Biochemist: The target is a DUF2750 domain-containing protein from an unclassified Bacillus.

Target sequence: MNKKENEAIINQEPHIRYEYFVKKVCECEEVWILFKDSSAAIVDADGNTRFPFFPEKESAETFAVGSEFRAESIDMDNFINGWLKQMKIDGIKPSIFPNGKNMTIVEVDVLLRDLKKELESN

Starting minibinder: MIKVKREADNKLKVNIPFEDEKGKNILDIVIVYRPLEPGSDELFVLIAVNLYSEALPRPLPVLIAFNTTKEKMKEIEKAVEALN

Computed backbone of the complex, before any changes:
């Protein structure tokens, strides 16, 4: 994805970005996180801890530009069977494709269902 | 001890060394912000915090994200720069 395409999807509404995320990560079989020596959670202004996930390297880099965090990929098997399972146990909800204005906060089970449905249809 | 460095118009770095009963620690903080949209007075602020400690096997990173106004951000920056 080039910079212009990345800027276009980042500015879409949260539900459009959520749909894009599900399709893109299933197509590429990888998910992007923010990393500096270890993976980073995000805390919002209300004090809620979420774990941010991005569909593409460029999307993660744009979100965190200047922070000195880098984008790192997780393969889909590790995302589904490692990350999401542990997050459910820990009570930490995924933040899907944050753009600075908003994000989709989703229950782990809902995200798992949507990912499995997408994988079955392609 | 506390060091504050402006890296760009929209980026500050803060280094806070301290010592507790378990040893030496460093809070390494990057404050960066950008307009929510081109031309907006509202900003997206990202504060990247890394705690380095002799008591930890690896650094502990946290991102703090919020929105504010340019006016409020100028107040925050002034307070942060005064820590120097």
């Amino acid at each position: 994805m080039n910079k212009k395409e990345n800027e276009a999807i980042i500015n879409q509404e949260p539900h459009i970005r959520y749909e894009y995320f599900v399709k893109k990560v299933c197509e590429c079989e990888e998910v992007w996180i923010l990393f500096k020596d270890s993976s980073a959670a995000i805390v919002d202004a209300d004090g809620n801890t979420r774990f941010p996930f991005f569909p593409e390297k460029e999307s993660a880099e744009t979100f965190a530009v200047g922070s000195e965090f880098r984008a790192e990929s997780i393969d889909m098997d590790n995302f589904i069977n490692g990350w999401l399972k542990q997050m459910k146990i820990d009570g930490i909800k995924p933040s899907i494709f944050p753009n600075g204005k908003n994000m989709t906060i989703v229950e782990v089970d809902v995200l798992l269902r949507d990912l499995k449905k997408e994988l079955e249809s392609n | 001890m506390i060091k504050v460095k402006r890296e760009a118009d929209n980026k500050l770095k803060v280094n806070i060394p301290f010592e507790d009963e378990k040893g030496k620690n460093i809070l390494d903080i990057v404050i960066v912000y950008r307009p929510l949209e081109p031309g907006s007075d509202e900003l997206f602020v990202l504060i990247a915090v890394n705690l380095y400690s002799e008591a930890l096997p690896r650094p502990l990173p946290v991102l703090i994200a919020f929105n504010t106004t340019k006016e409020k951000m100028k107040e925050i920056e002034k307070a942060v720069e005064a820590l120097n």

Structural biologist: All structures and binding effects here are model predictions, not experimental findings.

Biochemist: On strand 2, the binder's Lys13 forms a salt bridge with the target's Glu68. Does K13N hurt or help?

Structural biologist: It is predicted to hurt, so the starting design remains our template. The mutant has no reliable pose, but neutral asparagine presumably cannot replace the charge pairing.

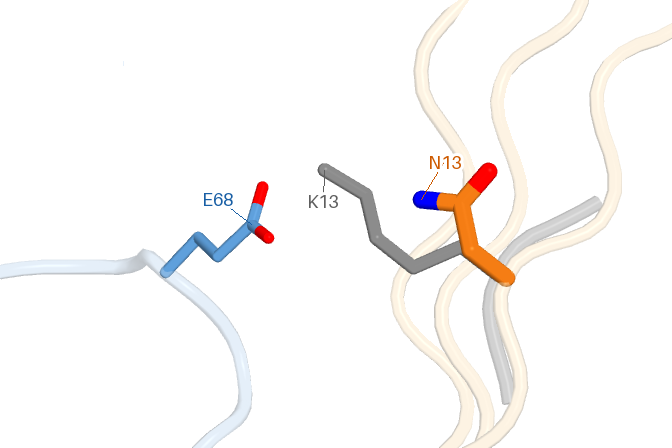
K13N near the target's Glu68, with the old side chain gray, the new one orange and target residues blue. Only one of the repeated predictions is pictured each time, with dashes for its possible hydrogen bonds; the discussion ignores those that don't recur across predictions.

Biochemist: The binder's Arg34, on strand 3, hydrogen-bonds to the backbone of target Thr62 and Phe63 and leans on Phe63 and Val65. Its Phe44, on strand 4, touches target Phe63 and Gly100. Does R34W/F44N make a weaker binder?

Structural biologist: Yes, much weaker by prediction, and its placement is uncertain. Losing either arginine's hydrogen bonds or phenylalanine's nonpolar surface could be responsible.

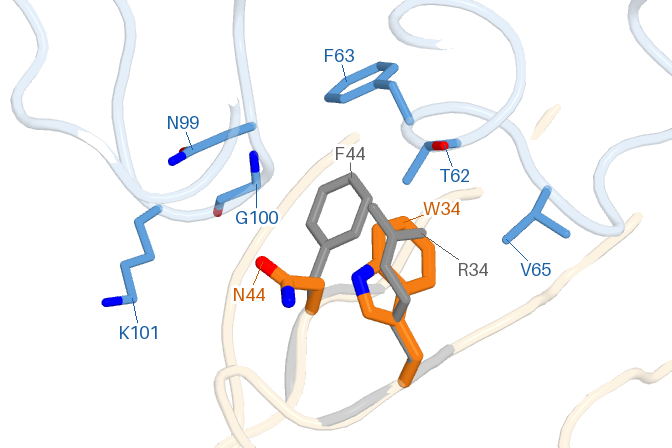
R34W/F44N overlaid on the template's pose, near target Thr62, Phe63, Val65 and Gly100.

Biochemist: Val30, on binder strand 3, rests against target Ser67 and Glu68. Does V30N weaken the interaction?

Structural biologist: Yes, the modelled interaction weakens, and no dependable pose emerges. Asparagine may pack less well and suit a strand less than valine.

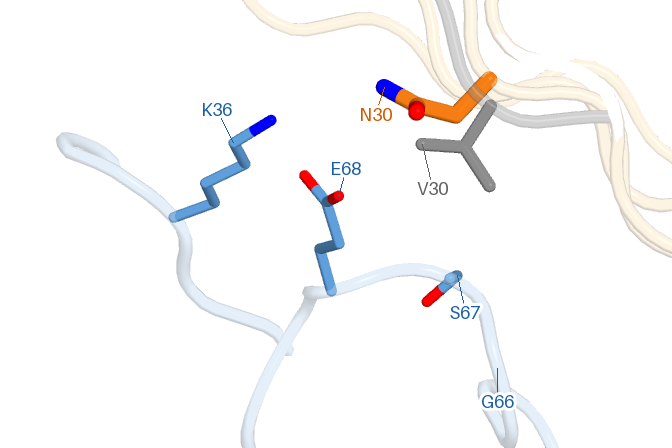
V30N beside target Gly66, Ser67 and Glu68.

Biochemist: Lys11, on binder strand 2, lies against target Glu68 in a salt bridge and hydrogen-bonds to the Gly66 backbone. Would K11L improve, impair or maintain binding?

Structural biologist: It is expected to impair it. Leucine only grazes Gly66, and lacking a charged amine probably costs it both polar interactions.

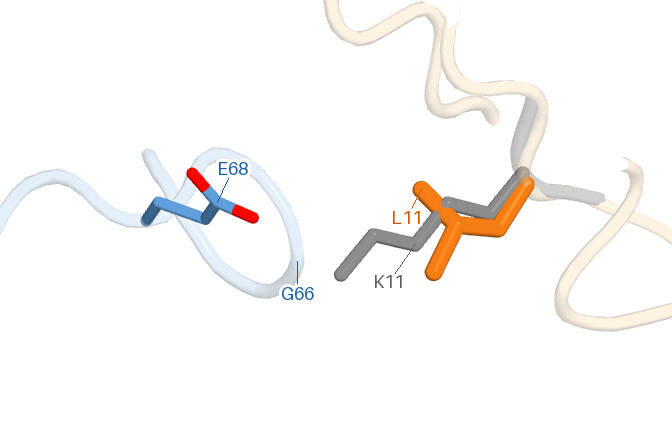
K11L with target Gly66 and Glu68.

Biochemist: Asn67, on binder strand 5, hydrogen-bonds to the backbone of target Gly100. How does N67H affect affinity?

Structural biologist: Predicted affinity rises sharply, and this becomes the template. Histidine keeps that bond and adds contact with target Lys101, so its ring seems to supply useful extra surface. Elsewhere, binder Pro59 gains a backbone hydrogen bond to target Ser38 and binder Pro61 meets target Ala40, while binder Arg34 lets go of Thr62 and Val65.

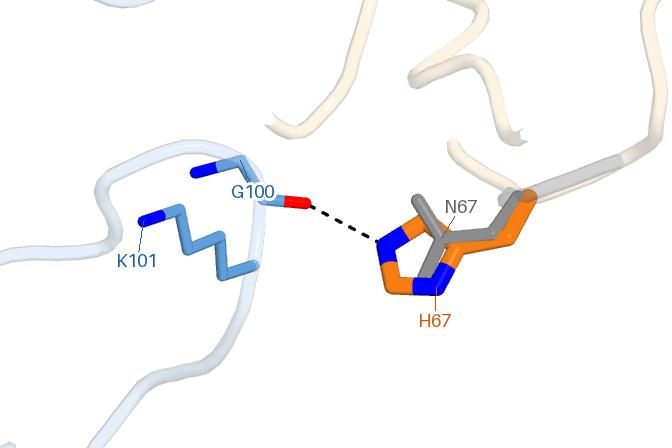
N67H beside target Gly100 and Lys101.

Biochemist: Ala48, on binder strand 4, sits against target Phe69. Does A48E cost us any binding?

Structural biologist: Yes, the predicted loss is large. Glutamate touches target Ser67, Glu68 and Phe69 and hydrogen-bonds to the Glu68 backbone, but brings like charges together. Repulsion and crowding are plausible causes, as binder Lys11 and Val30 both lose some packing on that loop.

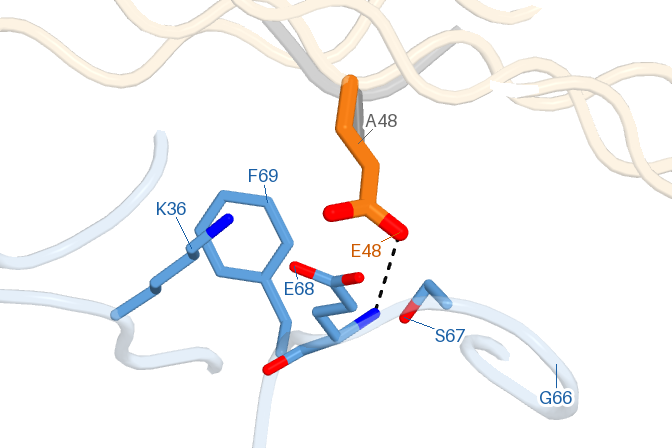
A48E near target Ser67, Glu68 and Phe69.

Biochemist: Pro61, on binder strand 5, contacts target Ser38, Ala40 and Phe69. Does P61A hurt or help?

Structural biologist: It helps greatly in the model and joins N67H in the template. Alanine still meets Ala40 and Phe69, while binder Asn50 now reaches Phe69 and binder Tyr52 rests on target Asp37. A smaller residue with a free backbone NH may let the strand settle better.

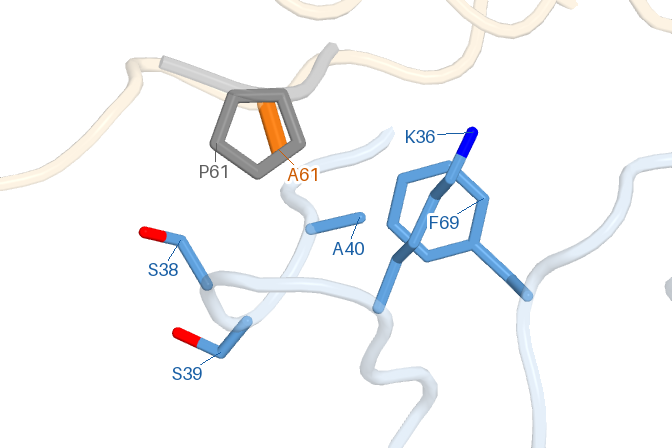
P61A among target Ser38, Ala40 and Phe69.

Biochemist: Glu54, in a binder loop, has no lasting contact with the target. Does E54D make a weaker binder?

Structural biologist: No, predicted binding is about the same, so the template stays. Aspartate keeps the charge and also makes no lasting contact. Binder Asn50 slips off target Phe69, apparently harmlessly.

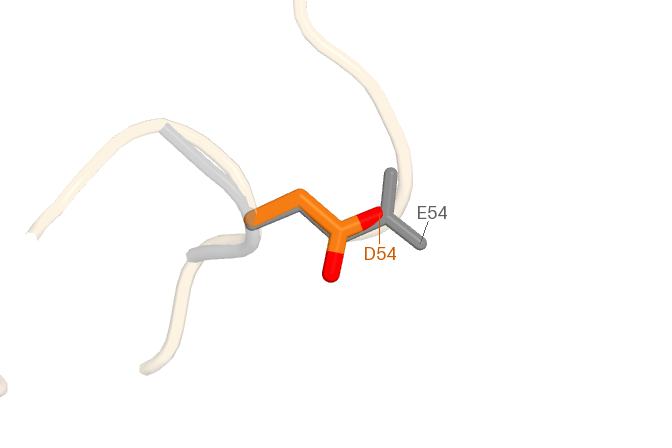
E54D, with no target residue close enough to draw.

Biochemist: On binder strand 4, Ala48 touches target Phe69, and Tyr52 lies against and hydrogen-bonds to target Asp37. Does A48I/Y52R weaken the interaction?

Structural biologist: Yes, severely in the prediction, leaving no trustworthy pose. Isoleucine may be too bulky at 48, as glutamate may have been, but this mutant cannot separate the two changes.

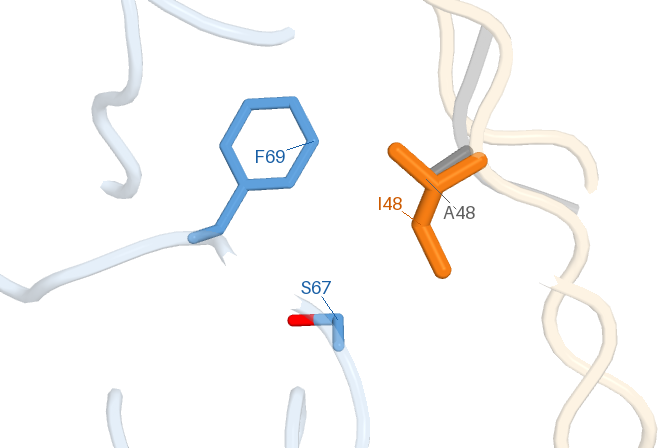
The A48I change near target Ser67 and Phe69.

Biochemist: Binder Arg34 now hydrogen-bonds to the target's Phe63 backbone. Binder Ala65, on strand 5, touches target Ile42 and pairs backbones with Val43. Would R34V/A65K improve, impair or maintain binding?

Structural biologist: It is expected to impair it badly, and the pose is unresolved. Valine cannot make arginine's hydrogen bond, and lysine puts a long, charged chain by nonpolar Ile42. Either could matter.

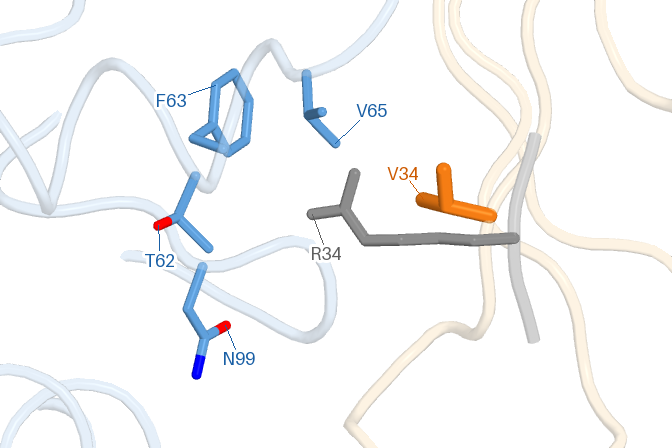
The R34V change overlaid on the template's pose, near target Thr62, Phe63 and Val65.

Biochemist: Glu37, in a binder loop, lies along target Lys101 and forms a salt bridge with it. What does E37D do to affinity?

Structural biologist: There is no discernible predicted effect, and the template keeps glutamate. Aspartate loses the packing but retains the salt bridge, suggesting that length matters little here.

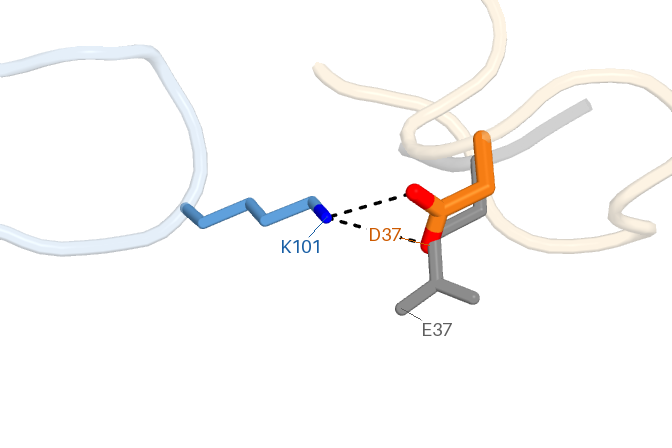
E37D beside target Lys101.

Biochemist: Val32, on binder strand 3, covers target Gly66 and Ser67. Does V32G cost us anything?

Structural biologist: Yes, some computed binding is lost. Glycine makes no stable contact, and binder Lys11 loses its hydrogen bond to Gly66. Valine probably both fills this space and steadies the strand.

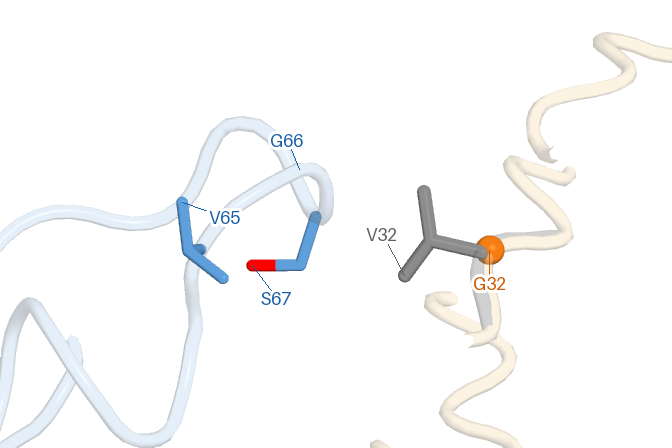
V32G near target Val65, Gly66 and Ser67.

Biochemist: The binder's Ala61 sits on target Ala40 and Phe69. Does A61V hurt or help?

Structural biologist: It hurts considerably, by prediction. Valine adds contact with target Ser38, but binder Leu46, Asn50 and Tyr52 lose their packing on target Phe63, Phe69 and Asp37, respectively. Like proline, it may be too large for the surfaces to close around it.

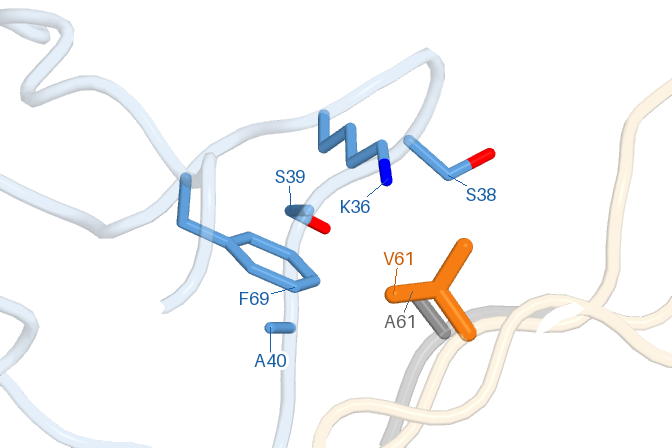
A61V among target Ser38, Ala40 and Phe69.

Biochemist: Asp20, in a binder loop, has no persistent target contact, while binder Ala65 touches target Ile42 and pairs backbones with Val43. Does D20T/A65P make a weaker binder?

Structural biologist: No, a stronger one in the model, and both changes enter the template. Thr20 makes no lasting contact either. Pro65 stays on Ile42 but, lacking an NH, gives up the Val43 hydrogen bond. Binder Asn50 trades target Phe69 for a bond to the Lys36 backbone, and binder Leu63 leaves Ile42. These contacts do not clearly explain the gain, and neither change can be credited alone.

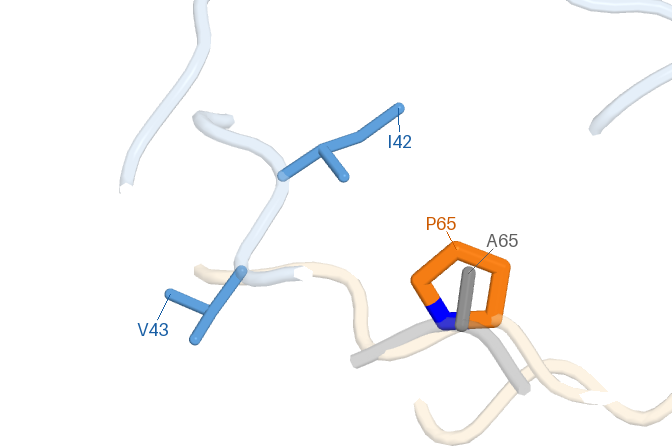
The A65P change beside target Ile42 and Val43.

Biochemist: Binder Tyr52 touches and hydrogen-bonds to target Asp37, and Val62, on binder strand 5, contacts target Val43. Does Y52R/V62Y weaken the interaction?

Structural biologist: No, the predicted interaction is essentially unaffected, and the template stands. Arg52 only brushes Asp37, while Tyr62 spans target Ala41 and Val43, so a loss and a gain may cancel. Arginine being tolerable here casts more suspicion on A48I in the earlier pair.

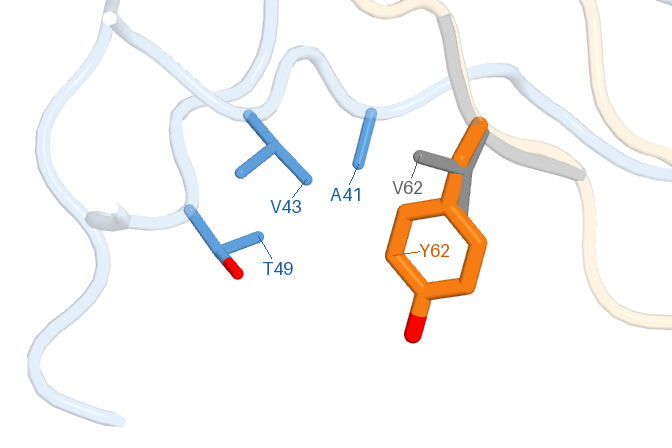
The V62Y change near target Ala41 and Val43.

Biochemist: Binder Val32 rests on target Gly66, and Leu46, on binder strand 4, contacts target Phe63 and Ala64. Would V32Q/L46V improve, impair or maintain binding?

Structural biologist: It is expected to impair it heavily, with no convincing pose. Glutamine may be too long and polar at 32, or valine too short at 46.

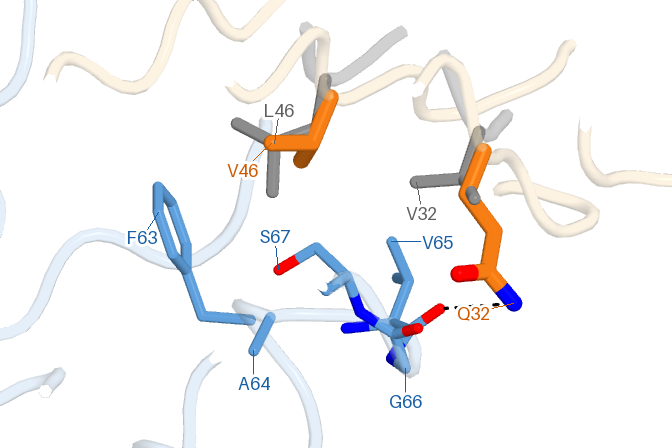
V32Q/L46V near target Phe63, Ala64 and Gly66.

Biochemist: Which design comes out best overall?

Structural biologist: The template carrying D20T/P61A/A65P/N67H. It is predicted to bind far better than the starting design, and its interface is modelled with confidence.

Final sequence: MIKVKREADNKLKVNIPFETEKGKNILDIVIVYRPLEPGSDELFVLIAVNLYSEALPRPLAVLIPFHTTKEKMKEIEKAVEALN

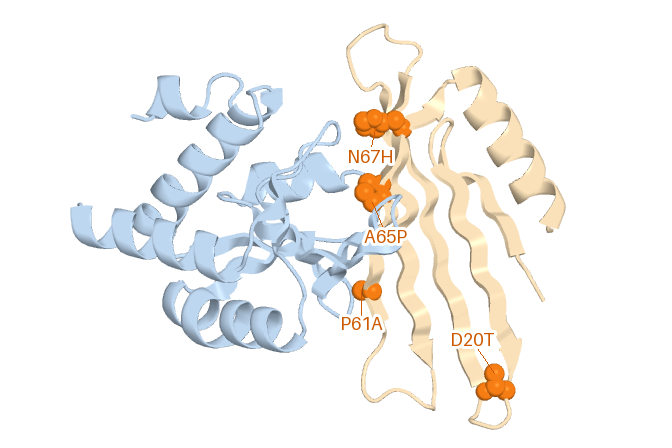
The final complex, with the target pale blue, the binder pale orange and the side chains that differ from the start as orange spheres.

Biochemist: So what does this target want from a binder?

Structural biologist: The predictions favor a binder strand that pairs with the target's backbone at Ala41 and Val43. On that strand, they favor small alanine at 61 and histidine at 67, reaching target Gly100 and Lys101. Binder Leu63 lies on target Leu34, Ala40 and Phe69 but was never varied, and proline at 65 is supported only together with Thr20.

The target's loop from Gly66 to Phe69 appears to want lysines at binder positions 11 and 13 for Glu68, compact valines at 30 and 32, and alanine at 48. Around target Phe63, the models favor keeping the binder's hydrogen-bonding Arg34 and nonpolar Phe44 and Leu46, though these were changed only in pairs. Either acidic residue at binder position 37 suits target Lys101.

The predictions argue against neutralizing those lysines, putting an acid at 48, placing asparagine at 30 or glycine at 32, and adding bulk at 61 or, less certainly, 48.